Interviewer: The target is an RBD domain-containing protein from Spiruromorpha.

Target sequence: MDLNRRHEYCNTFHVEYYDEYGRAIGIPEKVQPIPGQKLRDCLEHRLRQRGLTPSTVLFFVENSRTPLPDNCDANFLSGQRIVTRGIFRQNLF

Starting nanobody, numbered sequentially along its chain: EVQLVESGGGLVQPGRSLTLSCAASGFSFRFYILGWYRQAPGKQRELVAAIDEGETKIIDSVRGRFTISRDNAKNSIYLQMNSLRPEDTALYYCARIRPGLGGNIAVEYWGQGTQVTVSS

The two are predicted to dock like this:
Amino acid sequence: MDLNRRHEYCNTFHVEYYDEYGRAIGIPEKVQPIPGQKLRDCLEHRLRQRGLTPSTVLFFVENSRTPLPDNCDANFLSGQRIVTRGIFRQNLF
Amino acid sequence: EVQLVESGGGLVQPGRSLTLSCAASGFSFRFYILGWYRQAPGKQRELVAAIDEGETKIIDSVRGRFTISRDNAKNSIYLQMNSLRPEDTALYYCARIRPGLGGNIAVEYWGQGTQVTVSS
Repeated sequence: MDLNRRHEYCNTFHVEYYDEYGRAIGIPEKVQPIPGQKLRDCLEHRLRQRGLTPSTVLFFVENSRTPLPDNCDANFLSGQRIVTRGIFRQNLF
Repeated sequence: EVQLVESGGGLVQPGRSLTLSCAASGFSFRFYILGWYRQAPGKQRELVAAIDEGETKIIDSVRGRFTISRDNAKNSIYLQMNSLRPEDTALYYCARIRPGLGGNIAVEYWGQGTQVTVSS
């Protein structure tokens, strides 16, 4: 068995999910976007499964305090660890 | 490029109705909170209404008279304004809204605005 090939995953990133209180929701996932897919499109189903509304989630590269752009292409995140963070909706609704 | 283009403003008599429209482009419309703000002469810009995934916010001063709606197929939101009053006179702006982590409400993009004037 060639152990070096077990790490050859092209165009994937890791994602961790947090609610508006900063609590982890579920386990981290490895995600492979399709070509040209925007990050929010890529994660929509996964966010909704965790009770997160895609319009009120921010995305960060791990340990960054600056949210990723809203038009971020998920394919540019290969090898990164992305943190999602829910936002309180009731401050507006 | 994100664009928000308002239309439907005008001069109307008190008690009449207007419908404002905002056509959006340059982003995945369904994933964003959209709303209407207004700015009366000499006043600060204020939220009027917001909508996301069927949830709506209407400020108290216009509740029962104004309704916000959204058509994802047309990438548009609307503000139906009934029983218009002189105090509704303002420049009305379409906005894309994102709450921040601390619960602050930020407007990410503004339209150019459409004027509504209610006068006898």

Designer: Every structure and binding effect here is a computed estimate that only experiments could confirm.

Interviewer: The first round makes Phe31Asn, Ile51Trp and Leu101Lys. Is the result a stronger or weaker binder?

Designer: Far weaker, by prediction. Originally, binder Phe31 in CDR1 rests against target Arg40, Asp41, Glu44 and Pro54, Ile51 in CDR2 grazes target Phe93, and Leu101 in CDR3 meets target Leu58 and Arg85. The variant cannot be placed reliably, so the starting design remains the reference.

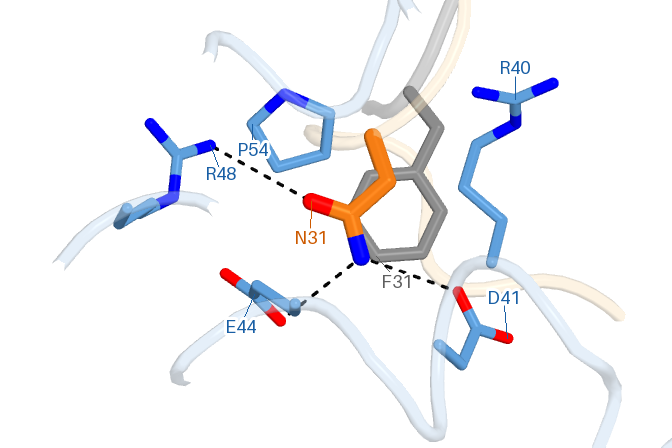
Phe31Asn, with the old side chain gray, the new one orange, and target Arg40, Asp41, Glu44 and Arg48 blue. In every panel, a dashed line is a polar contact in that particular model; a bond that most other predictions lack is treated as absent in the text.

Interviewer: With Phe31Asn alone, is binding increased, decreased or unchanged?

Designer: Increased in the model, making this the reference. Asn31 keeps most of the ring's packing, adds hydrogen bonds to target Asp41, Glu44 and Arg48, and pairs backbones with target Ser55. A small amide that both donates and accepts hydrogen bonds probably suits this charged helix. The previous loss therefore involves one or both companion edits.

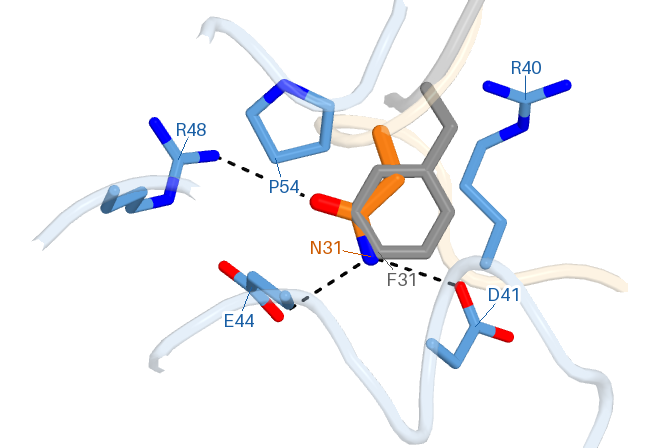
Phe31Asn beside target Arg40, Asp41, Glu44, Arg48 and Pro54.

Interviewer: Before I order Asn31Trp, Arg98Ile and Pro99Ala together, do they hurt binding?

Designer: Yes, predicted binding suffers badly. In the reference, binder Asn31 bonds to the helix, while Arg98 and Pro99 in CDR3 meet target Asp70 and Ile87. Tryptophan may be too bulky, but with three edits and no trustworthy pose, the cause stays open.

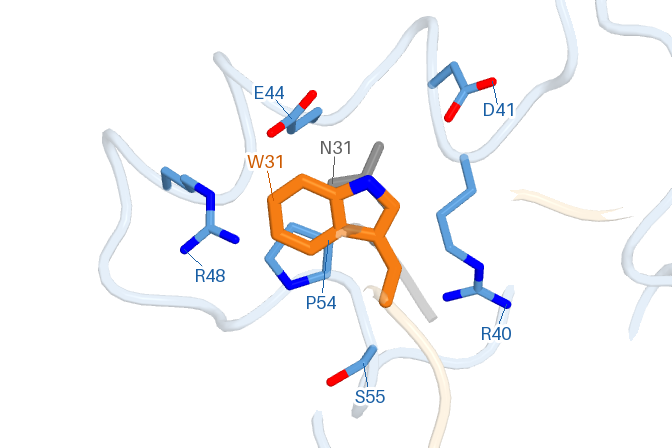
Asn31Trp beside target Asp41, Glu44, Arg48 and Ser55.

Interviewer: Would Gly102Ser, Glu108Lys and Tyr109Phe, all in CDR3, make it bind any differently from the reference?

Designer: Yes, more weakly in the model. Lys108 loses the glutamate's contact with target Asp70 despite its complementary charge. Phe109 settles against target Asn71, and Ser102 only brushes target Phe93. Binder Asp52 also loses its hydrogen bond to target Ser55 and its packing against target Phe93, which may outweigh new backbone bonds elsewhere.

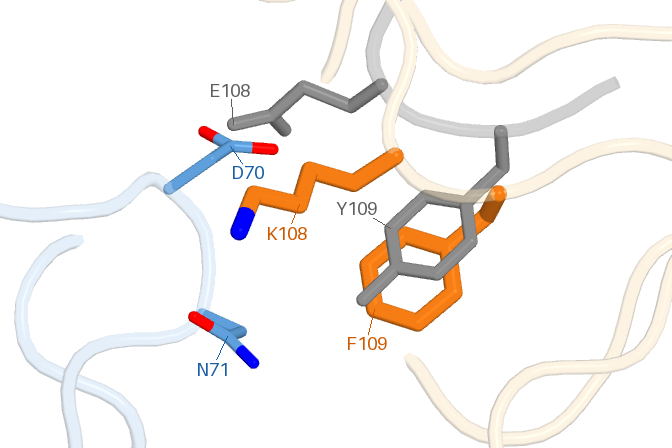
Glu108Lys and Tyr109Phe beside target Asp70 and Asn71.

Interviewer: Is the Glu53Asp variant a poorer binder than the reference?

Designer: Yes, it is predicted to be poorer. This CDR2 residue keeps its salt bridge to target Arg48 but, one carbon shorter, no longer lies against target Thr53. That lost reach may matter with these loop neighbours.

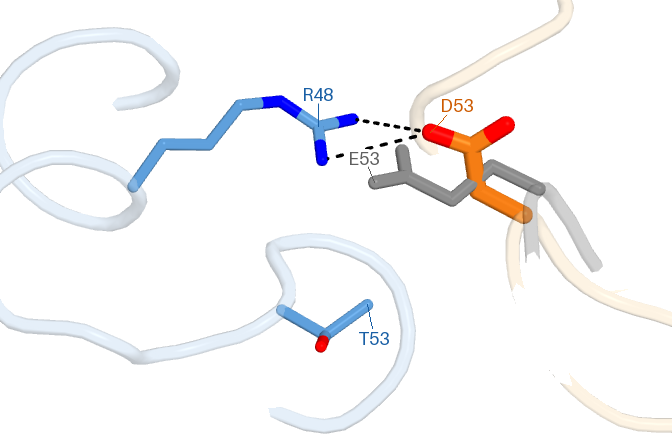
Glu53Asp beside target Arg48 and Thr53.

Interviewer: Do Glu55Val, Pro99Asn and Gly102Pro improve affinity?

Designer: No, computed affinity drops sharply, and no dependable pose emerges. In the reference, binder Glu55 in CDR2 forms a salt bridge with target Arg89, Pro99 rests on target Ile87, and Gly102 grazes target Asn91. Losing the charge or moving a rigid proline within CDR3 could each contribute.

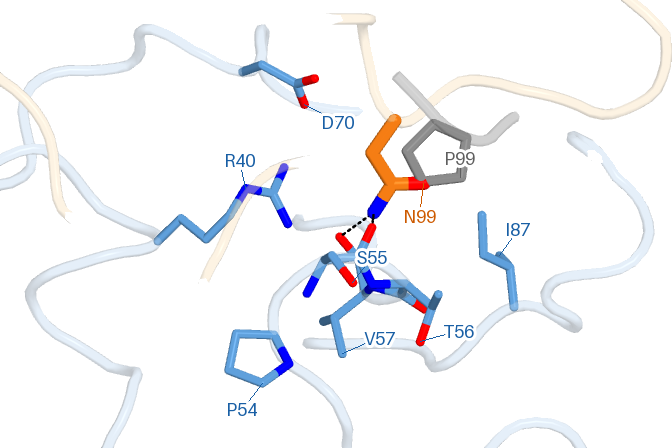
Pro99Asn beside target Ser55, Thr56, Val57 and Ile87.

Interviewer: Would you call Glu55Arg a stronger or weaker binder?

Designer: Much weaker, as modelled. Arg55 still touches target Phe93, but the salt bridge to target Arg89 gives way to two positive charges close together. Repulsion is a plausible cost, at least in this version of the binder.

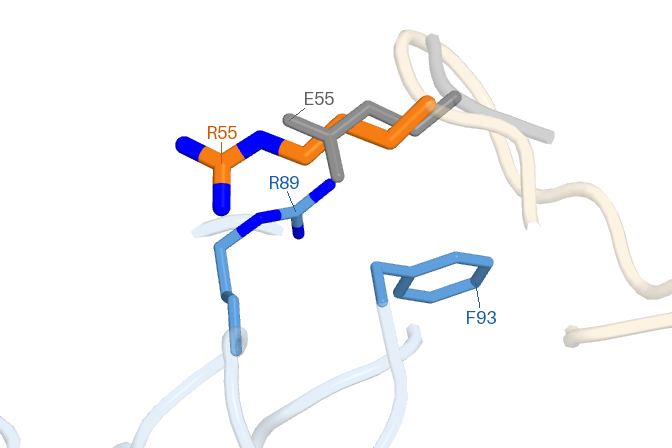
Glu55Arg beside target Arg89 and Phe93.

Interviewer: How would you classify binding after Gly103Pro, Glu108Met and Tyr109Leu?

Designer: Greatly decreased, by prediction. Met108 stays against target Asp70 without the glutamate's like charge, Leu109 loses a faint contact with target Asn71, and Pro103 skims target Asn91. These small changes don't explain the loss, though proline might restrict CDR3.

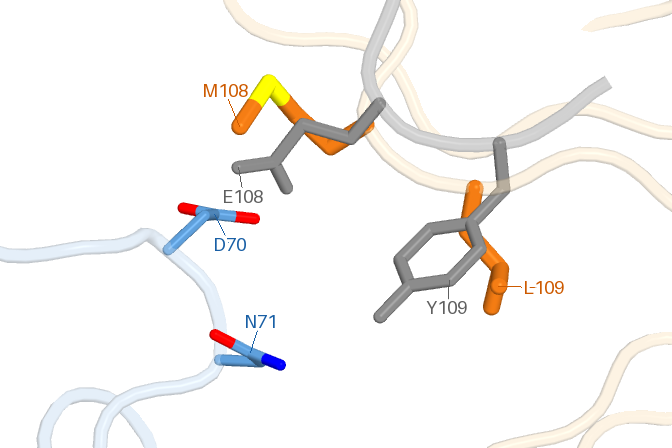
Glu108Met and Tyr109Leu beside target Asp70 and Asn71.

Interviewer: Before Arg98His goes on the order sheet, does it hurt binding?

Designer: Yes, modelled binding suffers heavily. Both side chains sit against target Asp70, so the contacts offer no explanation. Arginine's length and positive charge may suit that acidic spot better than a short, mostly neutral histidine.

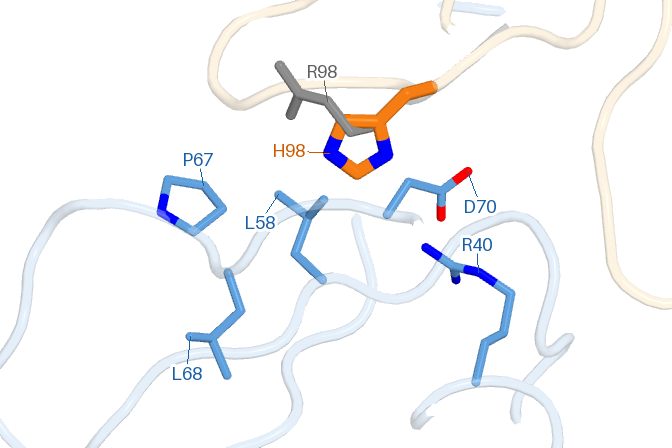
Arg98His beside target Arg40, Leu58 and Asp70.

Interviewer: Would Ser28Thr, Glu55Arg and Glu108Val together change how it binds?

Designer: Yes, it is expected to bind more strongly, and all three enter the reference. Thr28 in CDR1 keeps serine's hydrogen bond to target Asp41. Val108 touches target Asp70 without an acid facing an acid, and binder Leu101 gains contact with target Pro67. Arg55 still crowds target Arg89 and is harmful alone, so its companions presumably compensate, though neither is isolated.

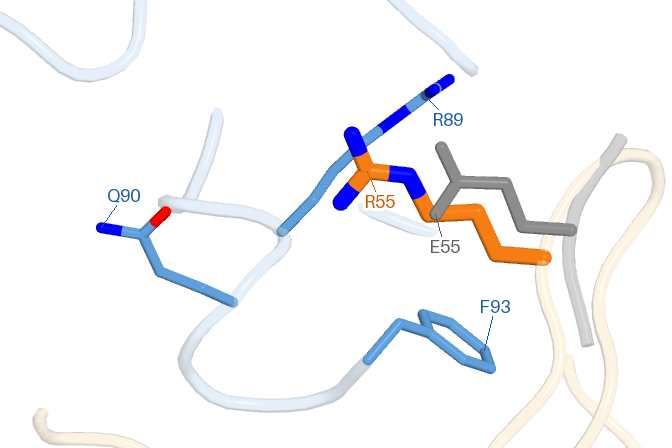
Glu55Arg beside target Arg89, Gln90 and Phe93.

Interviewer: Is a variant with Asp52Glu, Gly100Leu and Val108Gly poorer than that reference?

Designer: Yes, far poorer in the prediction. Binder residue 52, in CDR2, trades target Ser55 and Phe93 for bonds to target Thr53 and Arg89. Leu100 makes only glancing contact, and Gly108 lets go of target Asp70. The pose shifts, and CDR1 loses bonds to target Asp41 and Glu44, which may cost more than the new bonds return.

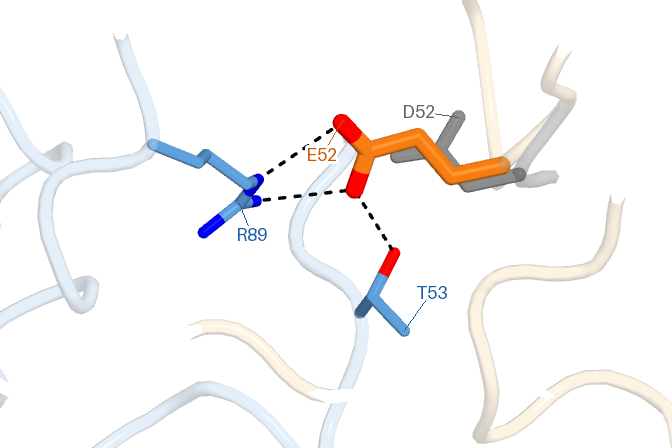
Asp52Glu beside target Thr53 and Arg89, with the old binder laid onto the new pose.

Interviewer: Tell me whether Glu53Asp, Gly54Ile and Ala106Val improve affinity.

Designer: Yes, predicted affinity improves, and this becomes the reference. Asp53 again keeps target Arg48 and loses target Thr53, which Ile54 now brushes. Residue 106 in CDR3 has no lasting contact either way. Binder Arg55 leaves target Arg89, while binder Lys57 gains target Leu92 and a hydrogen bond to the backbone of target Asn91. Since Glu53Asp alone hurts in an earlier round, the surrounding edits may help CDR2 settle differently.

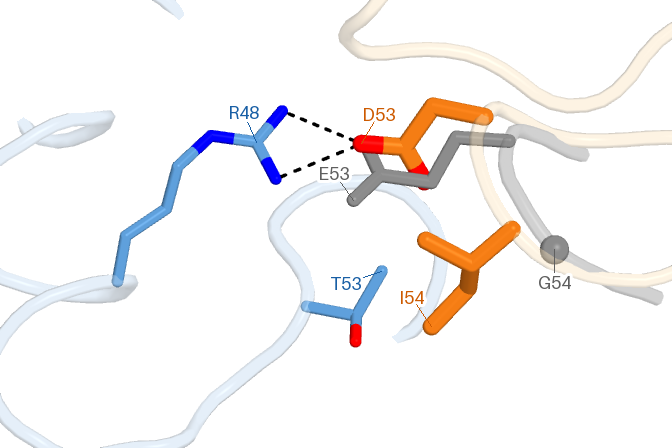
Glu53Asp and Gly54Ile beside target Arg48 and Thr53.

Interviewer: With Arg30Lys, Asn31Gln and Gly103Ala, is it stronger or weaker?

Designer: Far weaker by computation, with no reliable placement. In the reference, binder Arg30 forms a salt bridge with target Glu44, Asn31 bonds to the same helix, and Gly103 grazes target Arg89. Even conservative swaps may upset hydrogen-bond geometry, but no single edit can be blamed.

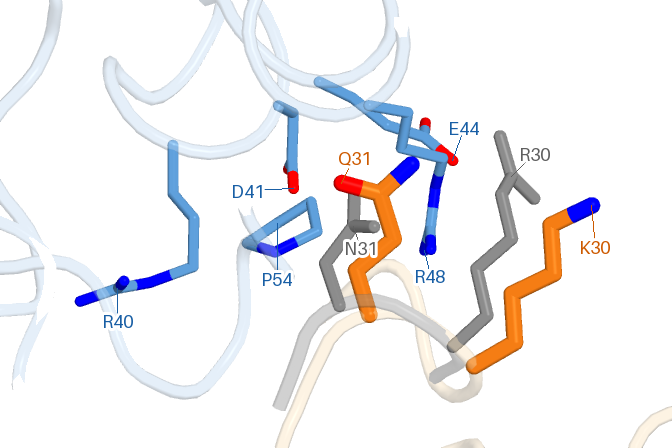
Asn31Gln and Arg30Lys beside target Asp41, Glu44 and Arg48, with the variant laid onto the earlier pose.

Interviewer: Do Asn31Phe, Tyr32Phe and Leu101Phe leave binding increased, decreased or unchanged?

Designer: Greatly decreased in the model. Phe31 covers the helix without asparagine's hydrogen bonds, Phe32 loses tyrosine's bond to target Asp41, and Phe101 keeps target Leu58 and Phe60 but loses Pro67. Stripping polar groups from CDR1 is a likely contributor.

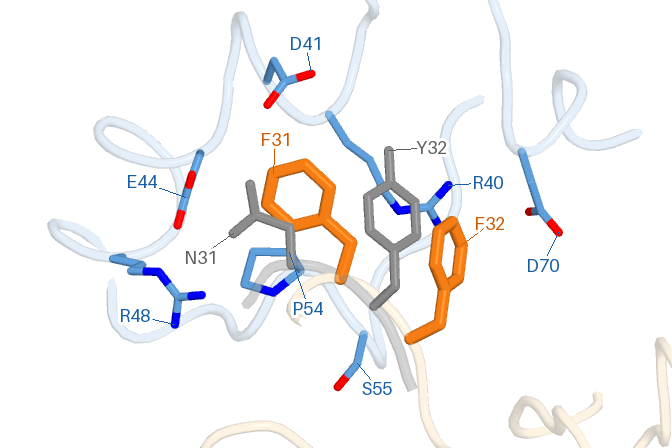
Asn31Phe and Tyr32Phe beside target Arg40, Asp41, Glu44 and Asp70.

Interviewer: If I order Gly102Asp, does binding suffer?

Designer: No, it is predicted to be essentially neutral, and the reference stands. Neither residue holds a contact with the target, which may be why this CDR3 position tolerates a charge.

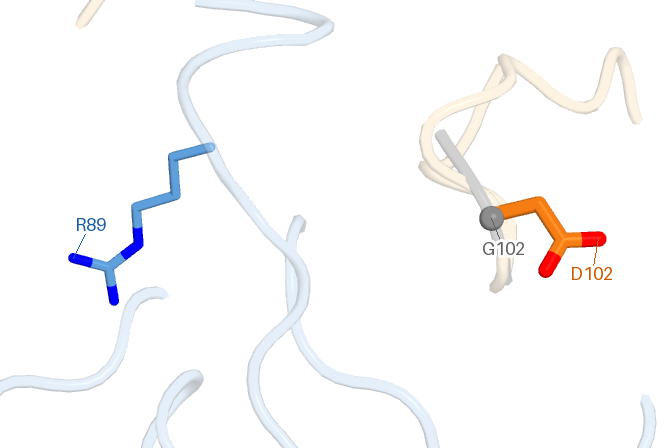
Gly102Asp shown with target Arg89.

Interviewer: Would Asn31His bind any differently from the reference?

Designer: Yes, more weakly, by prediction. His31 keeps hydrogen bonds to target Asp41 and Glu44 but loses those to target Arg48 and the Ser55 backbone. Binder Arg98 and Val108 also leave target Asp70. Polarity alone seems insufficient, so size and shape probably matter too.

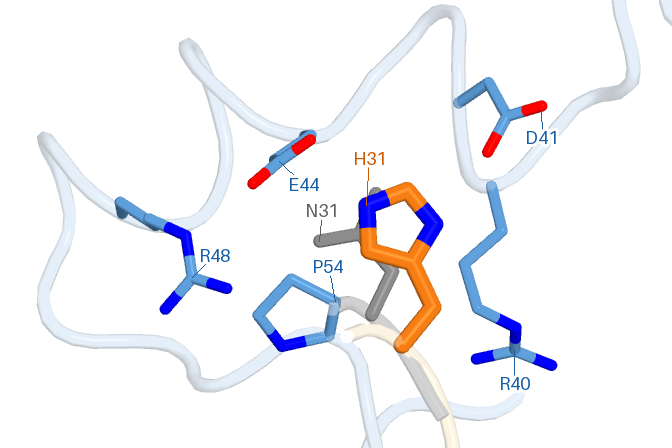
Asn31His beside target Asp41, Glu44 and Arg48.

Interviewer: Which design comes out best overall?

Designer: The one carrying Ser28Thr, Phe31Asn, Glu53Asp, Gly54Ile, Glu55Arg, Ala106Val and Glu108Val. It is predicted to bind far better than the start, with a confidently modelled interface.

Its sequence: EVQLVESGGGLVQPGRSLTLSCAASGFTFRNYILGWYRQAPGKQRELVAAIDDIRTKIIDSVRGRFTISRDNAKNSIYLQMNSLRPEDTALYYCARIRPGLGGNIVVVYWGQGTQVTVSS

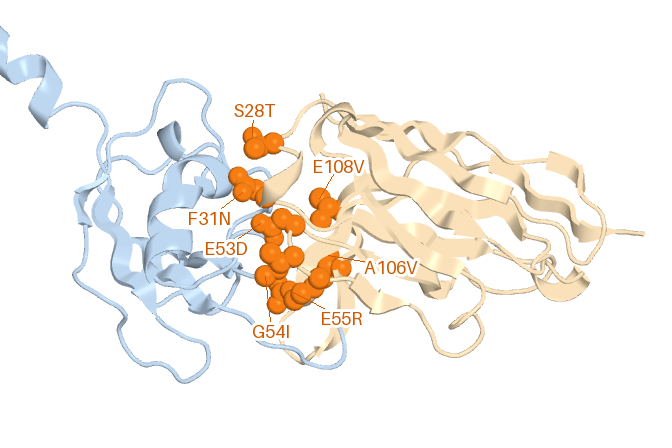
The final complex, with the target pale blue, the binder pale orange, and side chains that differ from the start as orange spheres.

Interviewer: What does this target want from a binder?

Designer: The predictions favor hydrogen-bonding CDR1 side chains against its charged helix. Asparagine at binder position 31 is the clearest case, beating phenylalanine and histidine in direct comparisons. Around it, binder Thr28 and Tyr32 bond to target Asp41, and Arg30 pairs with target Glu44.

In CDR2, they favor a short acid at 52 for target Ser55 and an acid at 53 for target Arg48. Binder Ile33, Ala50, Lys57 and Ile105 supply nonpolar surface for target Leu92 and Phe93. In CDR3, binder Arg96, Arg98 and an uncharged Val108 surround target Asp70, Pro99 meets target Ile87, and Leu101 covers target Leu58, Phe60 and Pro67.

The predictions disfavor rings at binder position 31 and histidine at 98. New CDR3 prolines also look risky, though they appear only alongside other edits. Glu53Asp and Glu55Arg are best avoided as lone edits, since each lowers predicted binding by itself and is carried forward only in combination.